# Swapping residues in a nanobody against adenylate kinase

The target is adenylate kinase from *Crateriforma conspicua*.

Target sequence: MNASNRRGVDHNDAPVFRIVFIGPPGAGKGTQCRRLSERLSIPHLSTGEMLRATKDGSEVGALVASHIDGGRLAPDDLVMKILTRRLEKADCSSGYLLDGFPRNVQQARLMDDYLSSQDEQLTHVISLCVPQEILIERLARRAETEDRDDDTDETIRVRLEIFESQTRPVLDYYRQSGILTDVDGTGTMDEVSQRLLACVV

Starting nanobody, numbered sequentially along its chain: EVQLVESGGGLVQTGDSLRLSCAASGSIDPDVTMAWFRQAPGKQRELVARVSFDGTAYYADFAKVRFTISRDTAKQTVYLQMSSLRPEDTAVYYCAVIDYDRPYWGQGTQVTVSS

Predicted structure:
Amino acid sequence: MNASNRRGVDHNDAPVFRIVFIGPPGAGKGTQCRRLSERLSIPHLSTGEMLRATKDGSEVGALVASHIDGGRLAPDDLVMKILTRRLEKADCSSGYLLDGFPRNVQQARLMDDYLSSQDEQLTHVISLCVPQEILIERLARRAETEDRDDDTDETIRVRLEIFESQTRPVLDYYRQSGILTDVDGTGTMDEVSQRLLACVV
Amino acid sequence: EVQLVESGGGLVQTGDSLRLSCAASGSIDPDVTMAWFRQAPGKQRELVARVSFDGTAYYADFAKVRFTISRDTAKQTVYLQMSSLRPEDTAVYYCAVIDYDRPYWGQGTQVTVSS
């Protein structure tokens, strides 16, 4: 794979995609994650999805139940246990797209440590970038269109503040390691999808 | 699929204290922010206080002297201790679990402060 096409068409081996996807509310992250994961034929994994899959009576589901009853595992340790068990499933053999994880720098370090122990690494960390003014406008329009009185101007601003405070350290961590790609999230849905695909092929 | 249940509201007199509590059931991410909002009749819902999973708290200006937010992460529960209540604190108080993608809201609990 040359420097301009690390997972490119010149390579006969099946490409592997281990992607972390980061984006603020109102950026279209859900739609873009779905479209990218479909085009790459990899599972789209969210924290909520992984938690729900664990509570279905599996071995890790028993561990989640034990944590609730016993209170012994730290939240980051439990999240990592759930995540690593999910990643071992056969549908993740060509990779995966992580949405909503890592949520903090400790989780990012634990993920890097886990992958390193397997002689693996994240292939891409993508930050979908949209100016805050556009995000506020989009979220306000969505609230009006959906007639949702619980998503007020103040709740929209709180959500953006939470994103900034929780995500900036994670972005800084990945930027410092040189793996982060910032992608312009403005424009049409198709234009953004093409930019995202170009980052990984 | 997340349910939030508030309790502790009621009718009190000016100067009284109340402690609100809110328990989350169902699956929530451990890293979420829990918060209290309030809505007086004819007004927009406004933030009272929020607390991150690490215990860092933020307060609206009107709340920072008289109210204290805290959480018990193991119980998925958030509390609002309200002191020196005033008639302008009369509102429905809503518990929220917030991450940057979606808020989850409780049904609300009425706090009424009589003069």

Every structure and binding effect described here is computed, not measured.

## Step 1: Asp29Pro

The binder's Asp29, in CDR1, forms a salt bridge with the target's Arg103. True or false: Asp29Pro weakens predicted binding.

False, predicted binding strengthens, and this variant becomes the current lead. The pose shifts, Pro29 rests against the target's Leu51, and the binder's Asp31 takes over the bridge to Arg103. Proline may help by stiffening the loop while a neighbor supplies the charge.

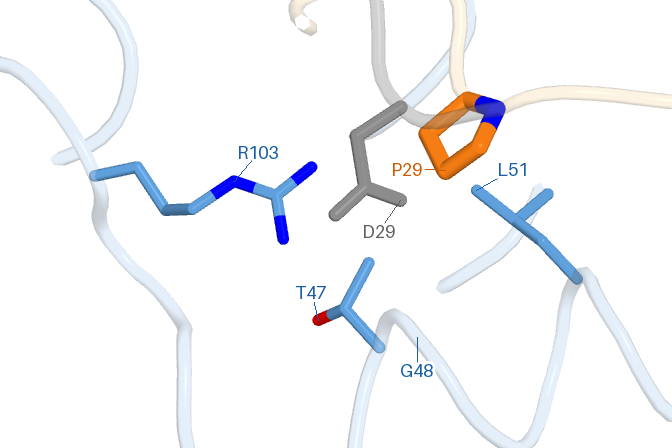
Asp29Pro near the target's Leu51 and Arg103, with the old side chain gray, the new one orange and target residues blue. Only one of the repeated predictions is pictured each time, with dashes for its possible hydrogen bonds; the text counts only contacts that most of the models share.

## Step 2: Ser52Tyr

Ser52, in the binder's CDR2, only grazes the target's Gln166. If Ser52Tyr were adopted, would it be worth keeping?

No, modelled binding declines, so serine stays. Tyr52 lies against the target's Ser165, but the nanobody changes position. The ring may be too bulky for the previous fit.

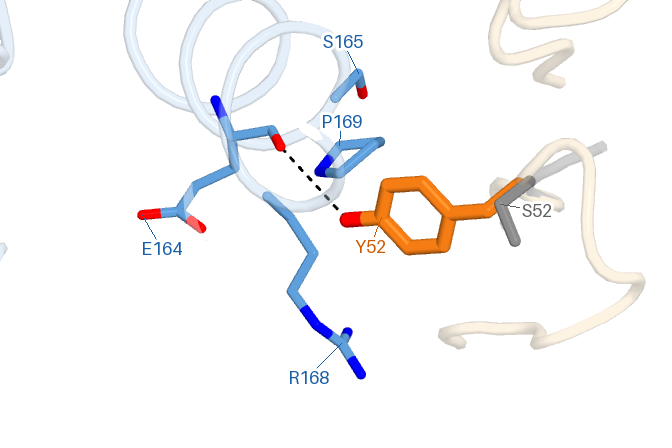
Ser52Tyr near the target's Glu164, Ser165 and Arg168, with the old binder laid onto the new pose.

## Step 3: Pro29Lys + Pro103Arg

The binder's Pro29 touches the target's Leu51, and its CDR3 Pro103 sits against the target's Asp150 and Thr155. Up, down or flat: where does predicted binding go with Pro29Lys + Pro103Arg?

Down, steeply, and both prolines stay. No reliable pose emerges, so there are no new contacts to read. Losing two prolines could loosen both loops, and lysine could be repelled by the target's Arg103, but neither swap can be blamed alone.

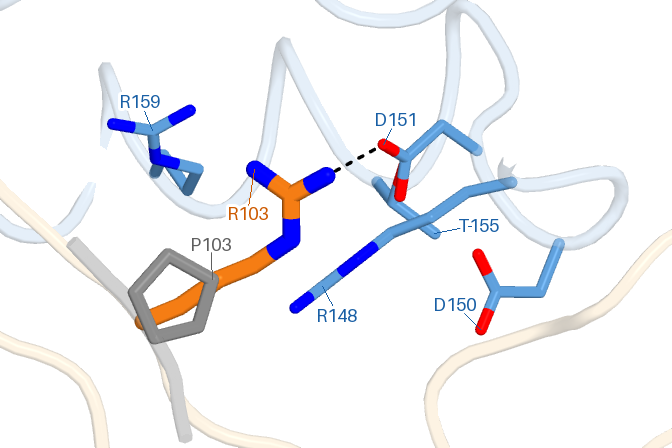
The Pro103Arg swap near the target's Asp150, Asp151 and Thr155.

## Step 4: Thr33Leu + Phe53Tyr

The binder's Thr33, in CDR1, contacts the target's Ile162, while Phe53, in CDR2, leans on the target's Pro75. Should we expect Thr33Leu + Phe53Tyr to boost binding?

No, expect a decline, which leaves the current lead unchanged. Leu33 still meets Ile162. Tyr53 keeps Pro75 and adds hydrogen bonds to the target's Asp76 and Asn104, but the binder's Leu47 loses its backbone hydrogen bond to the target's Glu154. One of the larger side chains may disturb the fit, though the pair does not show which.

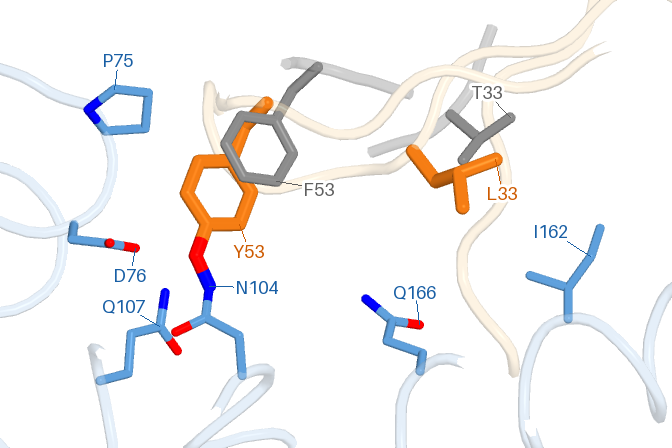
Thr33Leu + Phe53Tyr with the target's Pro75, Asp76, Asn104 and Ile162.

## Step 5: Phe53Trp + Tyr100Val

The binder's Phe53 rests on the target's Pro75, and its CDR3 Tyr100 only brushes the target's Pro25, Arg103, Arg159 and Phe163. Is Phe53Trp + Tyr100Val harmful or helpful?

Helpful, the prediction says, and both swaps enter the current lead. Trp53 spreads across Pro75, Asp76 and Asn104, and Val100 makes a backbone hydrogen bond to Arg159. The binder's Phe37 and Ile98 gain packing on the target's Thr155 and Arg159, respectively, although its Asp101 now lies near its own like-charged Asp99. A broader ring in CDR2 and a smaller residue in CDR3 may seat the binder better, but the credit cannot be divided.

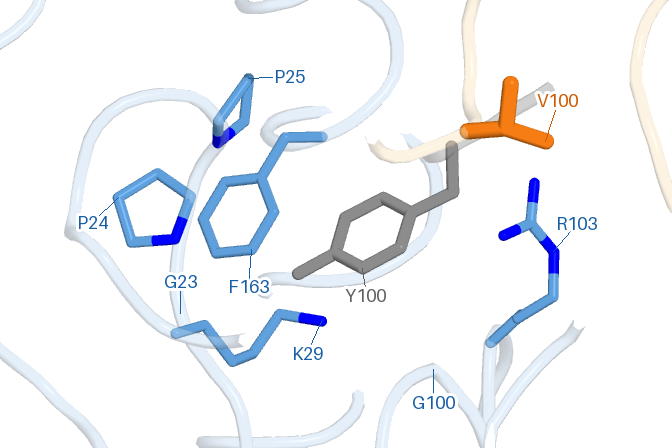
The Tyr100Val swap near the target's Pro25, Arg103 and Phe163.

## Step 6: Ile98Leu

Ile98, in the binder's CDR3, packs against the target's helical Val158, Arg159 and Ile162, with a backbone hydrogen bond to Arg159. Does Ile98Leu compromise binding relative to the current lead?

No, predicted binding about matches it, and isoleucine is retained. Leu98 trades Ile162 for the target's Thr155 and keeps the other contacts, while the binder's Phe37 loses Thr155. Either hydrophobic shape seems to suit this helix.

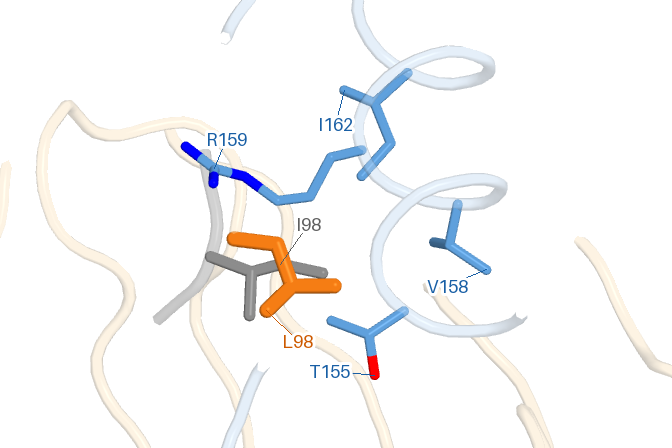
Ile98Leu beside the target's Thr155, Val158, Arg159 and Ile162.

## Step 7: Ser27Ile

The binder's Ser27, in CDR1, makes only faint contact with the target's Leu51 and Thr54. True or false: Ser27Ile makes the nanobody a weaker binder in the model.

False, modelled binding is stronger, and this becomes the current lead. In a shifted pose, Ile27 reaches the target's Leu78. The binder's Pro29 moves from Leu51 to the target's Arg103, and its Asp31 and Thr33 gain packing on the target's Gln166 and Val158, respectively. Binder Pro30 gives up Leu78 and Val79. Isoleucine suits a nonpolar partner like leucine, but the gain may owe as much to the wider rearrangement.

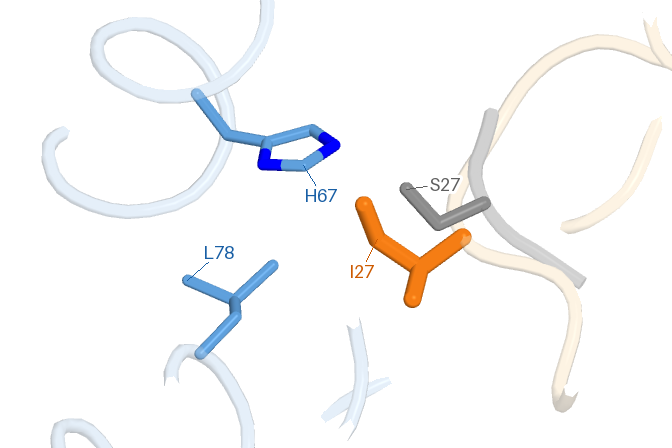
Ser27Ile near the target's His67 and Leu78, with the old binder laid onto the new pose.

## Step 8: Asp99Thr

Asp99, in the binder's CDR3, forms a salt bridge with the target's Arg103. Would Asp99Thr be worth keeping for binding purposes?

Not especially; computed binding barely changes, and aspartate stays. Thr99 loses the bridge and just skims the target's Arg159 and Ile162. Binder Ile27 and Pro29 leave Leu78 and Arg103, while binder Ile28 and Gln76 both find the target's Leu73, and Gln76 also meets its Gly71. These new contacts may offset the losses.

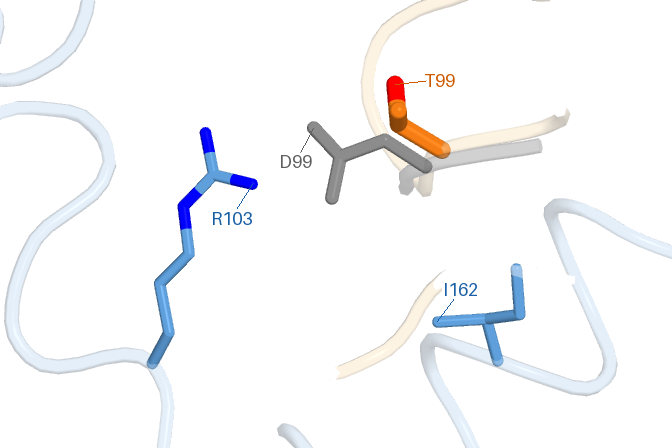
Asp99Thr with the target's Arg103 and Ile162.

## Step 9: Pro29Ala

The binder's Pro29 lies against the target's Arg103. Up, down or flat: how does Pro29Ala affect predicted binding?

Down, so proline remains. Ala29 hardly reaches the target's Leu51 or Arg103. Alanine offers less surface and more backbone freedom, which suggests that proline does more here than simply remove the original charge.

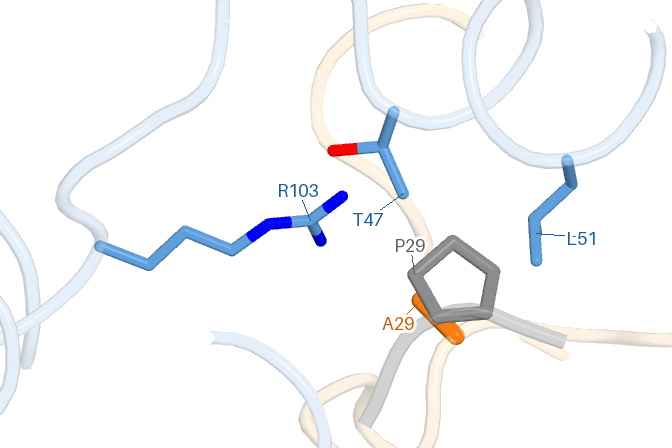
Pro29Ala near the target's Thr47, Leu51 and Arg103, with the old binder laid onto the new pose.

## Step 10: Thr33Val

The binder's Thr33 contacts the target's Val158. Should we expect Thr33Val to improve binding?

No, expect essentially no change, and threonine stays. Val33 touches both Val158 and the target's Ile162. The two side chains have nearly the same shape, so a compact branched residue seems sufficient, with or without a hydroxyl.

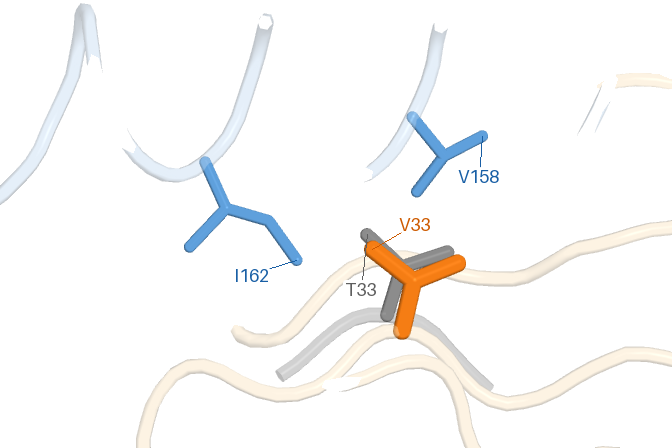
Thr33Val beside the target's Val158 and Ile162.

## Step 11: Tyr58Lys

Tyr58, in the binder's CDR2, has only a glancing contact with the target's Glu154. Is Tyr58Lys helpful or harmful to predicted binding?

Neither, apparently, and it is not carried forward. Lys58 approaches the target's Glu161 without forming a salt bridge, and binder Pro29 loses its packing on the target's Arg103. An exposed charge at the rim probably gains little from merely being near acids.

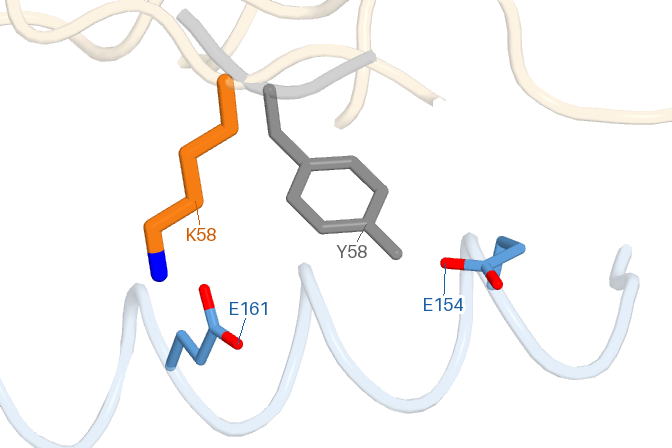
Tyr58Lys with the target's Glu154 and Glu161.

## Step 12: Ala57Thr

The binder's Ala57, also in CDR2, has no consistent contact with the target. Does Ala57Thr compromise binding?

No, it is predicted to roughly match the current lead, which keeps alanine. Thr57 finds no lasting partner either, so the position probably lies outside the interface.

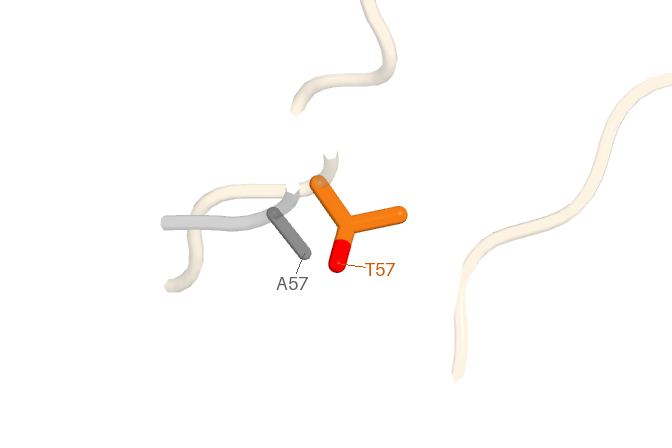
Ala57Thr, with no target residue close enough to be drawn.

## Step 13: Pro29Asp

The binder's Pro29 packs against the target's Arg103, and this swap restores the starting residue. True or false: Pro29Asp weakens modelled binding.

True, modelled binding becomes much weaker, and proline stays. Asp29 packs on Arg103 and forms a salt bridge with it, but the pose shifts. Binder Asp31 loses its own bridge and its packing on the target's Gln166, instead hydrogen bonding to Gln166 and the target's Asn104. Binder Ile27 leaves the target's Leu78, while Thr33 gains the target's Ile162. As in step 1, the two aspartates seem to compete for one arginine, and the loop may fit better with proline.

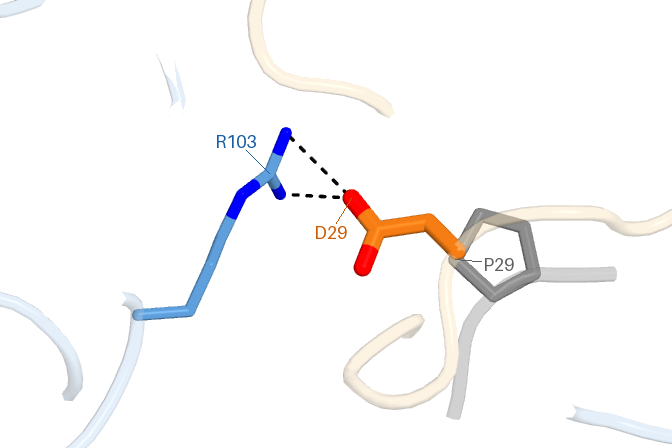
Pro29Asp beside the target's Arg103, with the old binder laid onto the new pose.

## Step 14: Val100Ile

The binder's Val100 nestles against the target's Pro25, Ile162 and Phe163, and its backbone hydrogen bonds to the target's Arg159. If Val100Ile were adopted, would it be worth keeping?

Not particularly; predicted binding is about the same, so valine remains. Ile100 preserves these contacts and adds the target's Arg103. Valine probably already covers the useful part of this nonpolar patch.

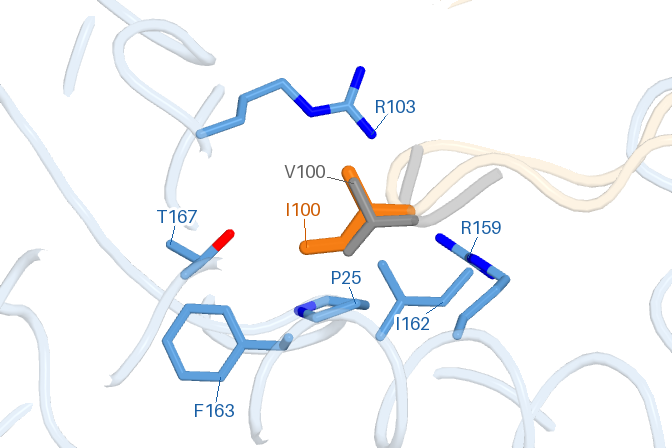
Val100Ile among the target's Pro25, Arg103, Arg159, Ile162 and Phe163.

## Step 15: Pro30Ser + Val32Thr

In the binder's CDR1, Pro30 rests on the target's Pro75, and Val32 lightly touches the target's Ile162. Up, down or flat: what does Pro30Ser + Val32Thr do to computed binding?

Flat, and neither swap is kept. Ser30 only grazes the target's Asn104, and Thr32 has no stable contact. The lost contacts seem to matter little, though the swaps are seen only together.

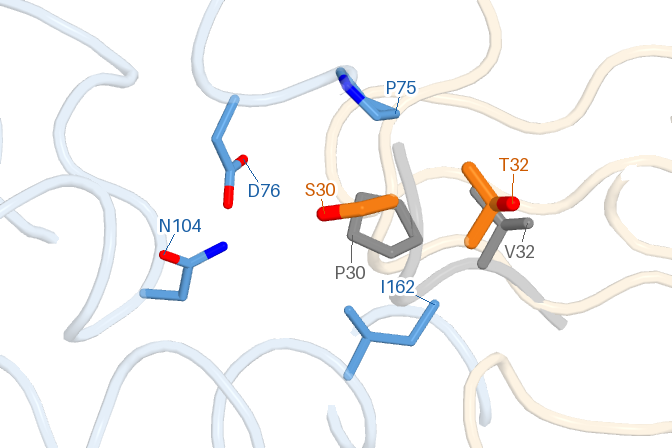
Pro30Ser + Val32Thr with the target's Pro75, Asn104 and Ile162.

## Step 16: Asp99Gln

The binder's Asp99 pairs with the target's Arg103 through a salt bridge. Should we expect Asp99Gln to boost binding?

No, expect a large decline, so aspartate is retained. Gln99 scarcely touches the target's Arg159. Binder Ile27 moves from the target's Leu78 to Thr54, and binder Ile98 gains Ile162. Binder Pro29 and Leu47 lose the target's Arg103 and Glu154. Threonine also removes the bridge, at no predicted cost, so charge alone cannot explain this. Glutamine's greater length may fit poorly, but the contacts do not settle the matter.

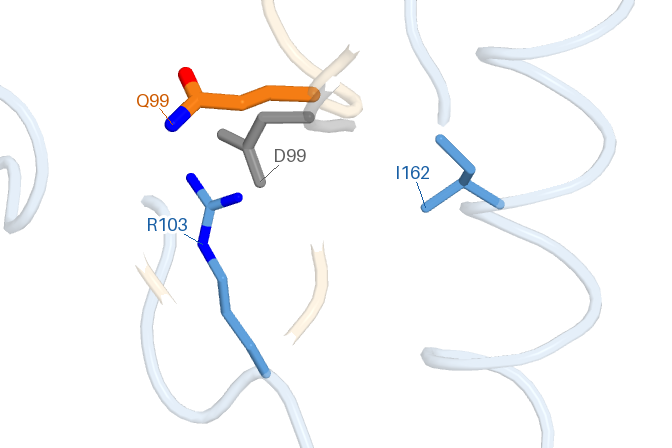
Asp99Gln with the target's Arg103 and Ile162.

## What this target wants from a binder

The best design carries Ser27Ile + Asp29Pro + Phe53Trp + Tyr100Val. It has a confidently modelled interface and is predicted to bind far better than the starting nanobody.

Final sequence: EVQLVESGGGLVQTGDSLRLSCAASGIIPPDVTMAWFRQAPGKQRELVARVSWDGTAYYADFAKVRFTISRDTAKQTVYLQMSSLRPEDTAVYYCAVIDVDRPYWGQGTQVTVSS

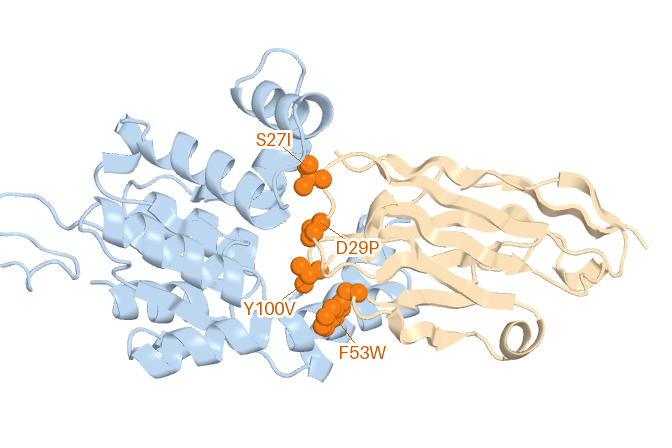
The whole final complex, with the target pale blue, the binder pale orange and side chains that differ from the start as orange spheres.

The predictions favor compact, mostly nonpolar side chains along the target's helix from Glu154 to Gln166: threonine or valine at binder position 33, isoleucine or leucine at 98, and valine or isoleucine at 100. The backbones of binder residues 100 and 101 hydrogen bond to the target's Arg159. Tryptophan at 53, which ends up against the target's Gln166, is supported only together with Val100.

In CDR1, they favor isoleucine at 27, near the target's Leu78, and proline at 29. Binder Asp31 and Asp99 pair with the target's Arg103, although threonine is tolerated at 99.

Other contacts are present in the model but never tested singly. Binder Arg50 bridges to the target's Glu154 and Glu161, and binder Phe37 and Leu47 pack on Glu154. Binder Arg102, Pro103 and Trp105 engage the target's loop around Asp150.

The predictions argue against aspartate or alanine at binder position 29, tyrosine at 52, glutamine at 99, and the pairs Pro29Lys + Pro103Arg and Thr33Leu + Phe53Tyr. The swaps tried at 30, 32, 57 and 58 make little difference. Overall, they favor a good fit across the whole interface over any single added salt bridge or hydrogen bond.